# Minibinder substitutions against a Pseudomonas Ig-like domain

The target is a bacterial Ig-like domain-containing protein from Pseudomonas.

Target sequence: MVTSQGDDNMATSTQELKAPKIDEPSEGARVENQVRFKGAGVPGATVQITKVEDQHLVLTTLVLADGTWAGTANENLEGLITVSAFQTLNQNTSPASPHRKFTVK

Starting binder: QQLMSEEEFRSLLKNIKEFFEENEDSLARNPDWMDWLKNVYDFLDQAMESLEKNGKLSPETRELLQEVKSTMIKIYIEMERALERRKKQD

The two are predicted to dock like this:
């Protein structure tokens, strides 16, 4: 009896792509424009951040080899802002992160 | 259909540049990250081409991109050398 597993087991692929983590701005922070975002994700993934209120895209960036990402919002923001982030790797898109709220002065 | 704005692209390039300034030696010695580096290089090319099609790539951003690419090529070459040393020890 000969049994062999194909190279599929050698891919060691992750079952699911987890949502990225937003580290900055902190929950409830008060910040100024230009808003900088920072967080964690899977190296090589693209991270996108949207405003929850209107699903407007405010940042696209890339996760570095150490699992960190950072970027500056593509536009000025004002007032109370709620965002969520997701990441995409190899055409797989993660769930959205928990909401992050902060205020832009 | 633009992958990102020029401002986002410039911010990403600066982030990558700072990362390399802090981590060049550790990356250069570790060929396990060659695929990541190649993927980053390809993504930057795609973003650049998208911005060029829309007439949105400034000379300043082009210079920064070339600086980052030059660094990435240097690191990739060192990763290849590290991979060759690893193969010779096996």
């Amino acid at each position: 009896m000969v049994t062999s597993q194909g190279d599929d087991n050698m891919a060691t692929s992750t079952q699911e792509l987890k949502a990225p983590k937003i580290d900055e701005p902190s929950e409830g922070a008060r910040v100024e424009n230009q808003v900088r975002f920072k967080g964690a994700g899977v190296p090589g993934a693209t991270v996108q951040i949207t405003k929850v209120e209107d699903q407007h895209l405010v940042l696209t960036t890339l996760v570095l080899a150490d699992g960190t990402w950072a970027g500056t919002a593509n536009e000025n923001l004002e007032g109370l802002i709620t965002v969520s982030a997701f990441q995409t790797l190899n055409q797989n898109t993660s769930p959205a992160s928990p909401h992050r709220k902060f205020t832009v002065k | 259909q633009q992958l990102m704005s020029e401002e986002e692209f410039r911010s990403l390039l600066k982030n990558i540049k700072e990362f390399f300034e802090e981590n060049e030696d550790s990356l250069a010695r570790n060929p396990d990250w060659m695929d990541w580096l190649k993927n980053v290089y390809d993504f930057l090319d795609q973003a650049m081409e998208s911005l060029e099609k829309n007439g949105k790539l400034s000379p300043e951003t082009r210079e920064l991109l070339q600086e980052v690419k030059s660094t990435m090529i240097k690191i990739y070459i060192e990763m290849e050398r590290a991979l060759e040393r690893r193969k010779k020890q096996d």

All structures and outcomes here are computed predictions, with no binding measurements behind them.

## Step 1: E8H and W33V

This pair is predicted to be severely damaging, leaving no reliable binding pose. In the starting design, Glu8 on binder helix 1 packs against target Leu59, Thr60 and Asn74 and hydrogen-bonds to the Thr60 backbone. Trp33 on helix 2 covers target Pro43 and Ala65. Histidine may not reproduce the hydrogen bond, and valine offers far less surface than tryptophan. The starting design remains the current lead.

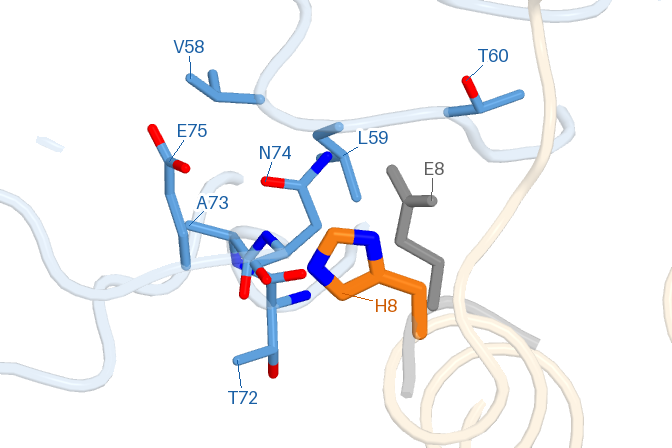
E8H on the earlier pose near target Leu59, Thr60 and Asn74, with the old side chain gray, the new one orange and target residues blue. These views use one predicted model apiece and draw its polar contacts as dashes; the text goes by what most predictions agree on, which may be fewer bonds.

## Step 2: E7D and E8R

Together, E7D and E8R are predicted to be highly damaging and are dropped. Binder Glu7 only grazes target Gln34, Ala73 and Asn74, so Glu8 has more to lose. Arginine reverses its charge and replaces a hydrogen-bond acceptor with a longer donor, which may not suit the Thr60 backbone. No dependable pose emerges to test that idea.

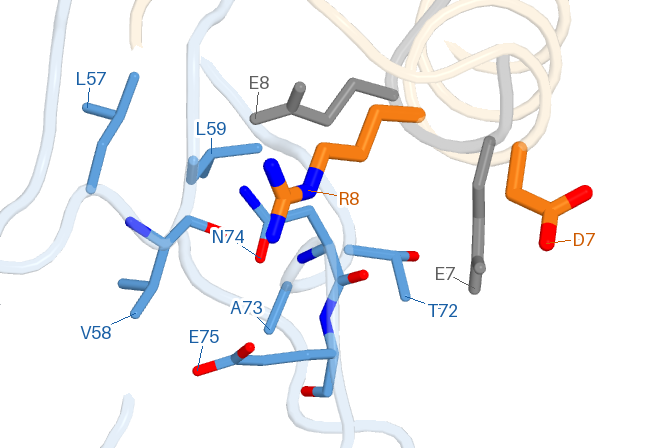
E8R and E7D on the earlier pose, near target Leu59, Thr72 and Asn74.

## Step 3: I16M and W36I

These substitutions are predicted to be very damaging, and the binder's placement becomes uncertain. Trp36 on helix 2 lies against target Pro43, Leu64 and Ala65 and hydrogen-bonds to the Val63 backbone. Isoleucine has neither the broad ring nor its NH donor. That seems a greater loss than changing binder Ile16, which only brushes Leu64. Neither is kept.

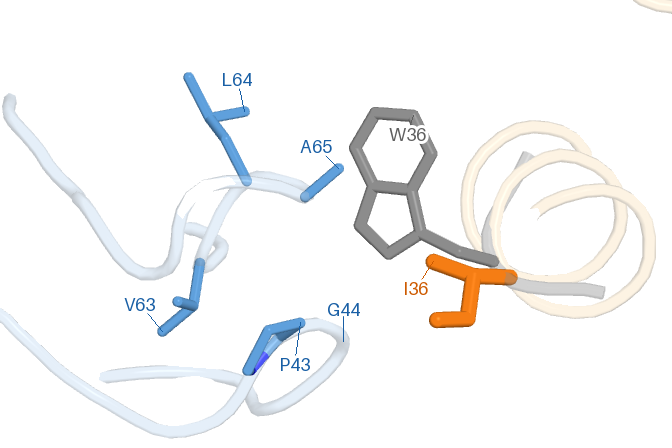
W36I on the earlier pose, beside target Pro43, Val63, Leu64 and Ala65.

## Step 4: E7S and E8D

Combining E7S with E8D is predicted to be strongly damaging, so the current lead stands. Aspartate keeps the charge of binder Glu8 but is one carbon shorter and may fall short of the target's Thr60 backbone. Serine also shortens the peripheral Glu7. Without a trustworthy pose, the effects cannot be separated.

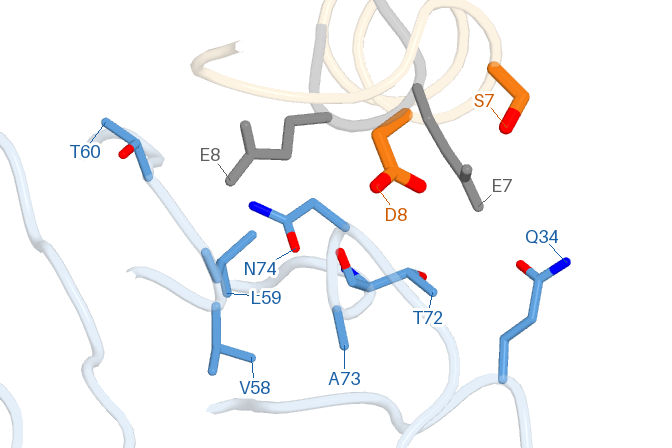
E8D and E7S near target Gln34, Thr60 and Asn74.

## Step 5: S5A and N15S

The S5A and N15S variant is predicted to be severely damaging and is set aside. Binder Ser5, in the loop before helix 1, lies at the edge of target Asn74, while Asn15 skims target Leu64, Trp69 and Ala70. Such light contacts do not explain why a convincing pose is lost.

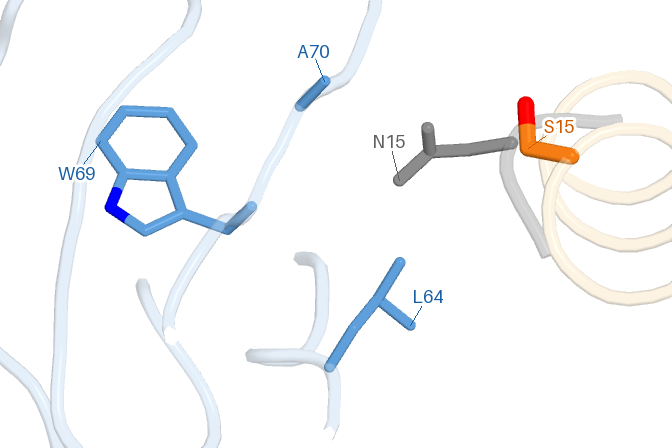
N15S beside target Leu64, Trp69 and Ala70.

## Step 6: E8Q and V40Y

Making E8Q alongside V40Y is predicted to be highly damaging, with no well-defined complex. Val40 on binder helix 2 rests on target Leu62, as do binder Leu12 and Phe43, so a tyrosine ring could crowd this hydrophobic cluster. Glutamine keeps the length of binder Glu8 while removing its charge. Both are discarded, with neither tested alone.

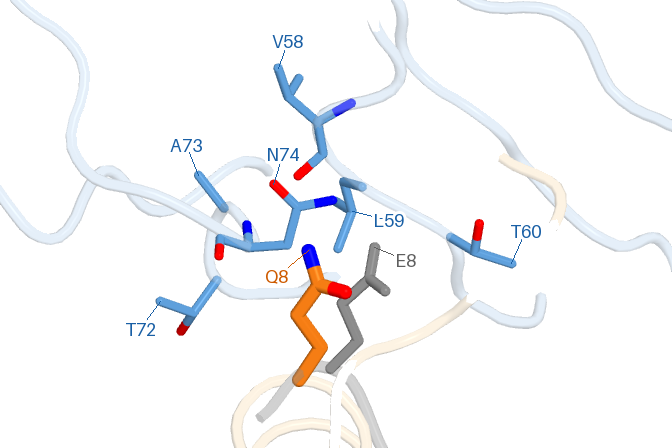
E8Q on the earlier pose, near target Val58, Thr60 and Asn74.

## Step 7: Q1S and W33Y

This combination is predicted to be advantageous and becomes the current lead. Binder position 1 has no lasting target contact as either residue. Tyr33 keeps an aromatic ring on target Ala65 but gives up the packing on Pro43. Elsewhere, binder Glu8 gains a hydrogen bond to target Asn74, and Phe43 gains packing on target Thr46. The smaller ring may let the helices settle differently, though Q1S could also contribute.

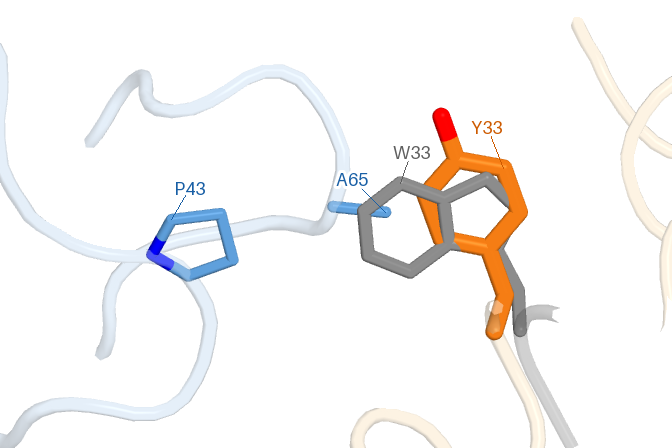
W33Y beside target Pro43 and Ala65.

## Step 8: E8Q and D42R

Paired with D42R, E8Q is predicted to be damaging, and the current lead is unchanged. Binder Gln8 still packs on target Asn74 and now hydrogen-bonds to the Val58 backbone. However, it loses the packing on Leu59 and the hydrogen bonds to Thr60 and Asn74. Binder position 42 stays clear of the target, although reversing its charge could matter indirectly.

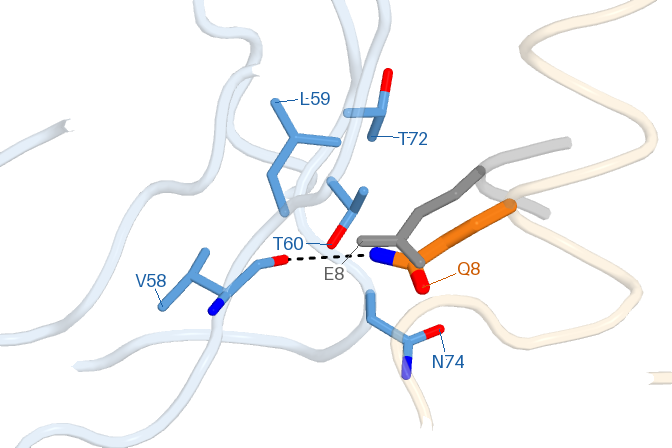
E8Q among target Val58, Leu59, Thr60 and Asn74.

## Step 9: S11E and N15I

These helix 1 substitutions are predicted to be advantageous, and both carry forward. In the current lead, Ser11 only grazes target Gly71 and Thr72. The longer Glu11 packs on both and hydrogen-bonds to the backbone and side chain of Thr72. Ile15 turns a light polar touch into hydrophobic packing on target Leu64 and Ala70. Together these gains plausibly outweigh the loss of binder Phe43's packing on target Thr46.

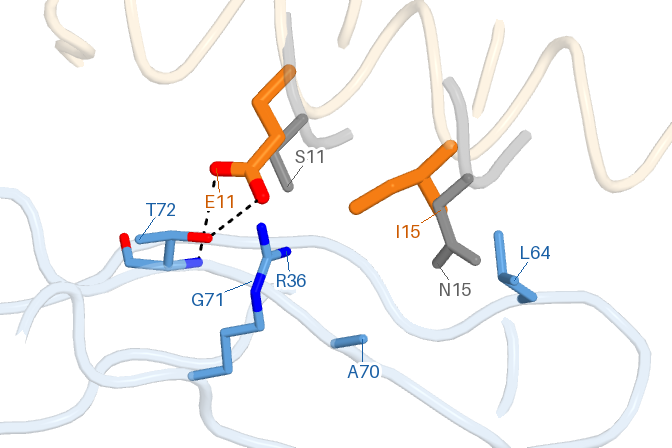
S11E and N15I beside target Leu64, Ala70, Gly71 and Thr72.

## Step 10: L12I and Y33L

L12I with Y33L is predicted to be very damaging, and no reliable pose remains. Binder Leu12 sits on target Leu62, where isoleucine's branch close to the backbone could spoil the fit. Leucine at binder position 33 removes the flat ring from target Ala65. Both substitutions stay hydrophobic, which suggests that shape matters too. Neither is adopted.

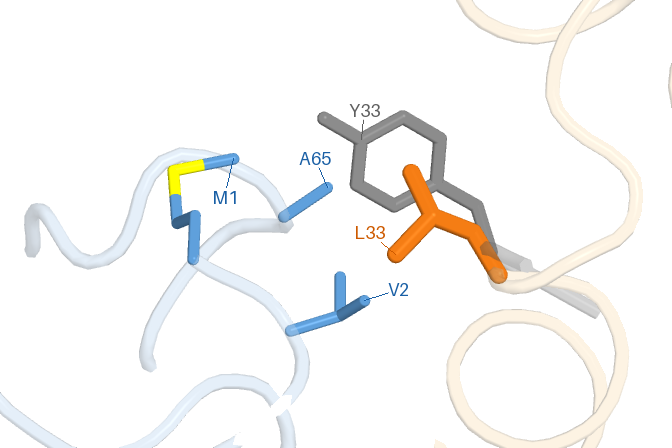
Y33L on the earlier pose, with target Met1, Val2 and Ala65.

## Step 11: I15A and F43M

The prediction for I15A and F43M is strongly damaging, so the current lead holds. Alanine strips away most of the side chain that binder Ile15 lays on target Leu64 and Ala70. Methionine replaces the rigid Phe43 ring on target Leu62 with a flexible chain. Thinner hydrophobic packing at either site could explain why the binder no longer docks convincingly.

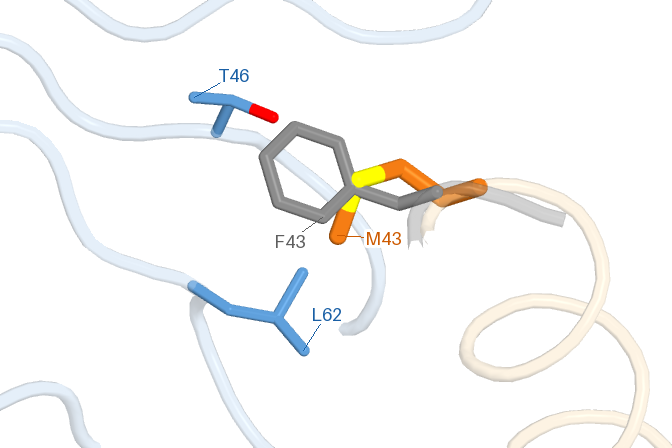
F43M near target Thr46 and Leu62.

## Step 12: Q2M and L27F

This variant is predicted to be severely damaging and is not kept. Binder Gln2 makes no persistent target contact, and Leu27 on helix 1 only brushes target Ala65. A bulkier phenylalanine might disturb the binder's own packing, but the contacts offer no clear reason for the uncertain pose.

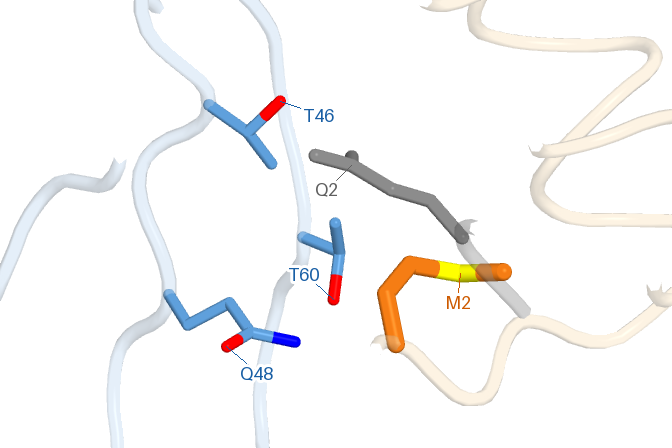
Q2M with target Thr46, Gln48 and Thr60.

## Step 13: E11Q and F19I

Introducing E11Q and F19I is predicted to be highly damaging, and both are dropped. Glutamine swaps an accepting oxygen of binder Glu11 for a donor, which could upset its hydrogen bonds to target Thr72. Phe19 on helix 1 spans target Leu64, Ala65 and Asp66, a stretch that isoleucine probably cannot cover. The new contacts cannot be modelled reliably.

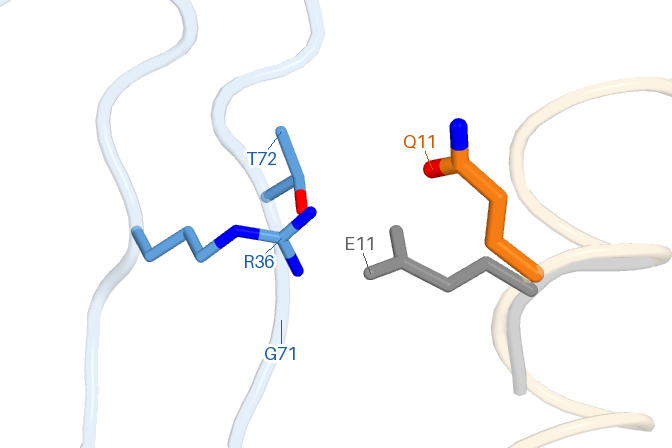
E11Q on the earlier pose, near target Arg36, Gly71 and Thr72.

## Step 14: E8D and L12M

Here the pair is predicted to be very damaging, and the binder shifts on the target. Binder Asp8 loses its hold on target Thr60 and Asn74 and merely grazes Thr72. Met12 only skims target Thr61 and Leu62, whereas leucine packs on Leu62. Binder Met4 also leaves Thr60, and Glu11 loses its Gly71 packing and Thr72 backbone bond. Small side-chain changes thus appear to loosen a whole stretch of helix 1. The current lead stays.

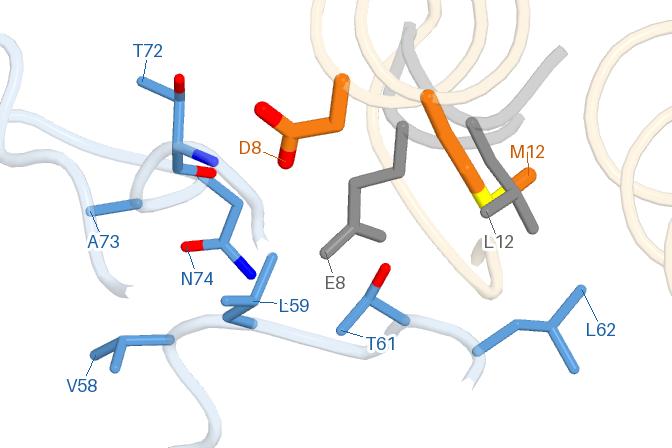
E8D and L12M near target Thr61, Leu62, Thr72 and Asn74.

## Step 15: Q2L and N39H

Q2L plus N39H is predicted to be strongly damaging and goes no further. Binder Gln2 has no steady partner, and Asn39 on helix 2 lies lightly against target Gly44 and Leu89. A histidine ring might crowd that edge, but these sparse contacts leave the loss of a dependable pose unexplained.

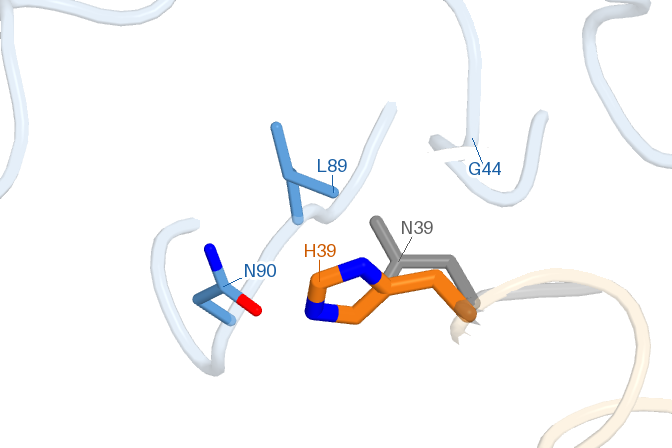
N39H on the earlier pose, near target Gly44, Leu89 and Asn90.

## Step 16: E8N and I16A

Shortening both side chains is predicted to be severely damaging, with no credible pose, so the current lead is retained. Like aspartate, asparagine may be too short to bridge target Thr60 and Asn74 as binder Glu8 does. Binder Ile16 only brushes target Leu62 and Leu64, but alanine could leave a gap beside the residues that cover them.

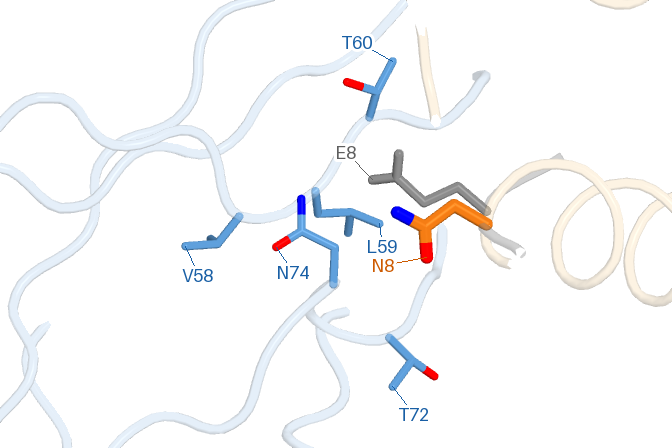
E8N on the earlier pose, near target Thr60, Thr72 and Asn74.

## Step 17: I15L and Y33A

The I15L and Y33A pair is predicted to be highly damaging and is discarded. Leucine keeps the size of binder Ile15 but presents a different shape to target Leu64 and Ala70. Alanine removes the Tyr33 ring from target Ala65. The pose becomes unreliable, as with the other non-aromatic residues at position 33, though each comes with a second substitution.

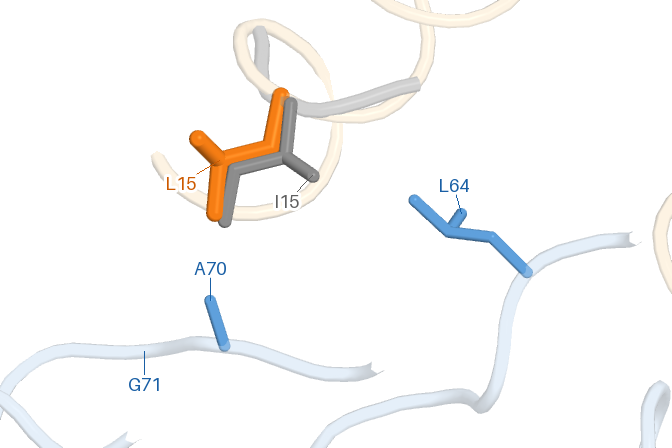
I15L on the earlier pose, beside target Leu64, Ala70 and Gly71.

## Step 18: Q2R and E8Q

With Q2R, E8Q is predicted to be advantageous, and the pair enters the current lead. Binder Arg2 lightly reaches target Leu57, where glutamine has no stable contact. Gln8 keeps its packing on target Asn74 and trades the hydrogen bonds to Thr60 and Asn74 for bonds to the Val58 and Thr72 backbones. Its amide can both donate and accept, which suits such a bridge. The Thr72 bond is absent in step 8, which may help explain the different outcome, but the partner substitution and the surrounding sequence differ too.

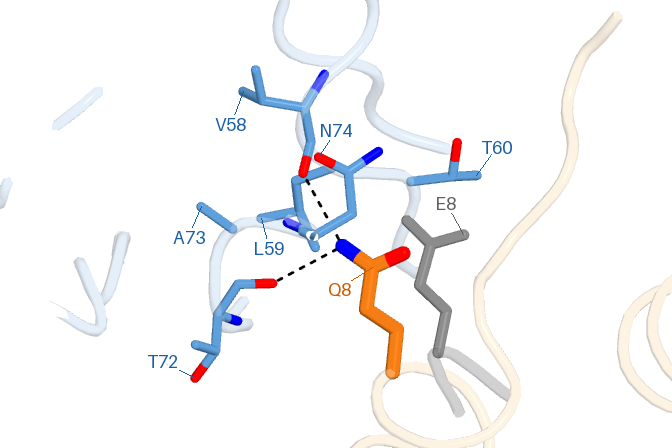
E8Q among target Val58, Thr60, Thr72 and Asn74.

## The final design

The step 18 design is the best overall, carrying Q1S, Q2R, E8Q, S11E, N15I and W33Y. It is predicted to be far better than the starting binder, with a confidently modelled interface.

Final binder: SRLMSEEQFRELLKIIKEFFEENEDSLARNPDYMDWLKNVYDFLDQAMESLEKNGKLSPETRELLQEVKSTMIKIYIEMERALERRKKQD

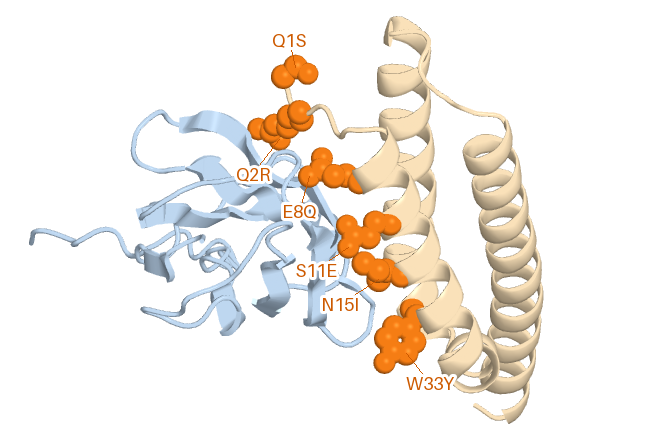
The final complex, with the target pale blue, the binder pale orange and side chains that differ from the start as orange spheres.

## What this target wants

The predictions favor hydrophobic cover over the target strand carrying Leu62 and Leu64 and the neighboring loop residues. Binder Leu12, Val40 and Phe43 surround Leu62, with Phe43 also reaching Thr46 and Thr60, while Met4 packs on Thr60. Binder Phe19 and Trp36 lay broad rings over Leu64 and Ala65, and Trp36 adds packing on Pro43 and a hydrogen bond to the Val63 backbone. An aromatic residue is favored at binder position 33, against Ala65, and isoleucine at position 15, against Ala70.

Beside this patch, the predictions favor polar side chains long enough to reach the target backbone. Binder Glu11 engages Thr72. Position 8 takes glutamate or, in the final context, glutamine bridging Val58 and Thr72.

The predictions argue against aspartate, asparagine, histidine or arginine at binder position 8, losing the rings at 19, 33, 36 or 43, adding bulk at 40, and reshaping Leu12 or Ile15. Even peripheral substitutions can be damaging in the models. Because every step changes two residues, these preferences are inferences from pairs rather than isolated effects.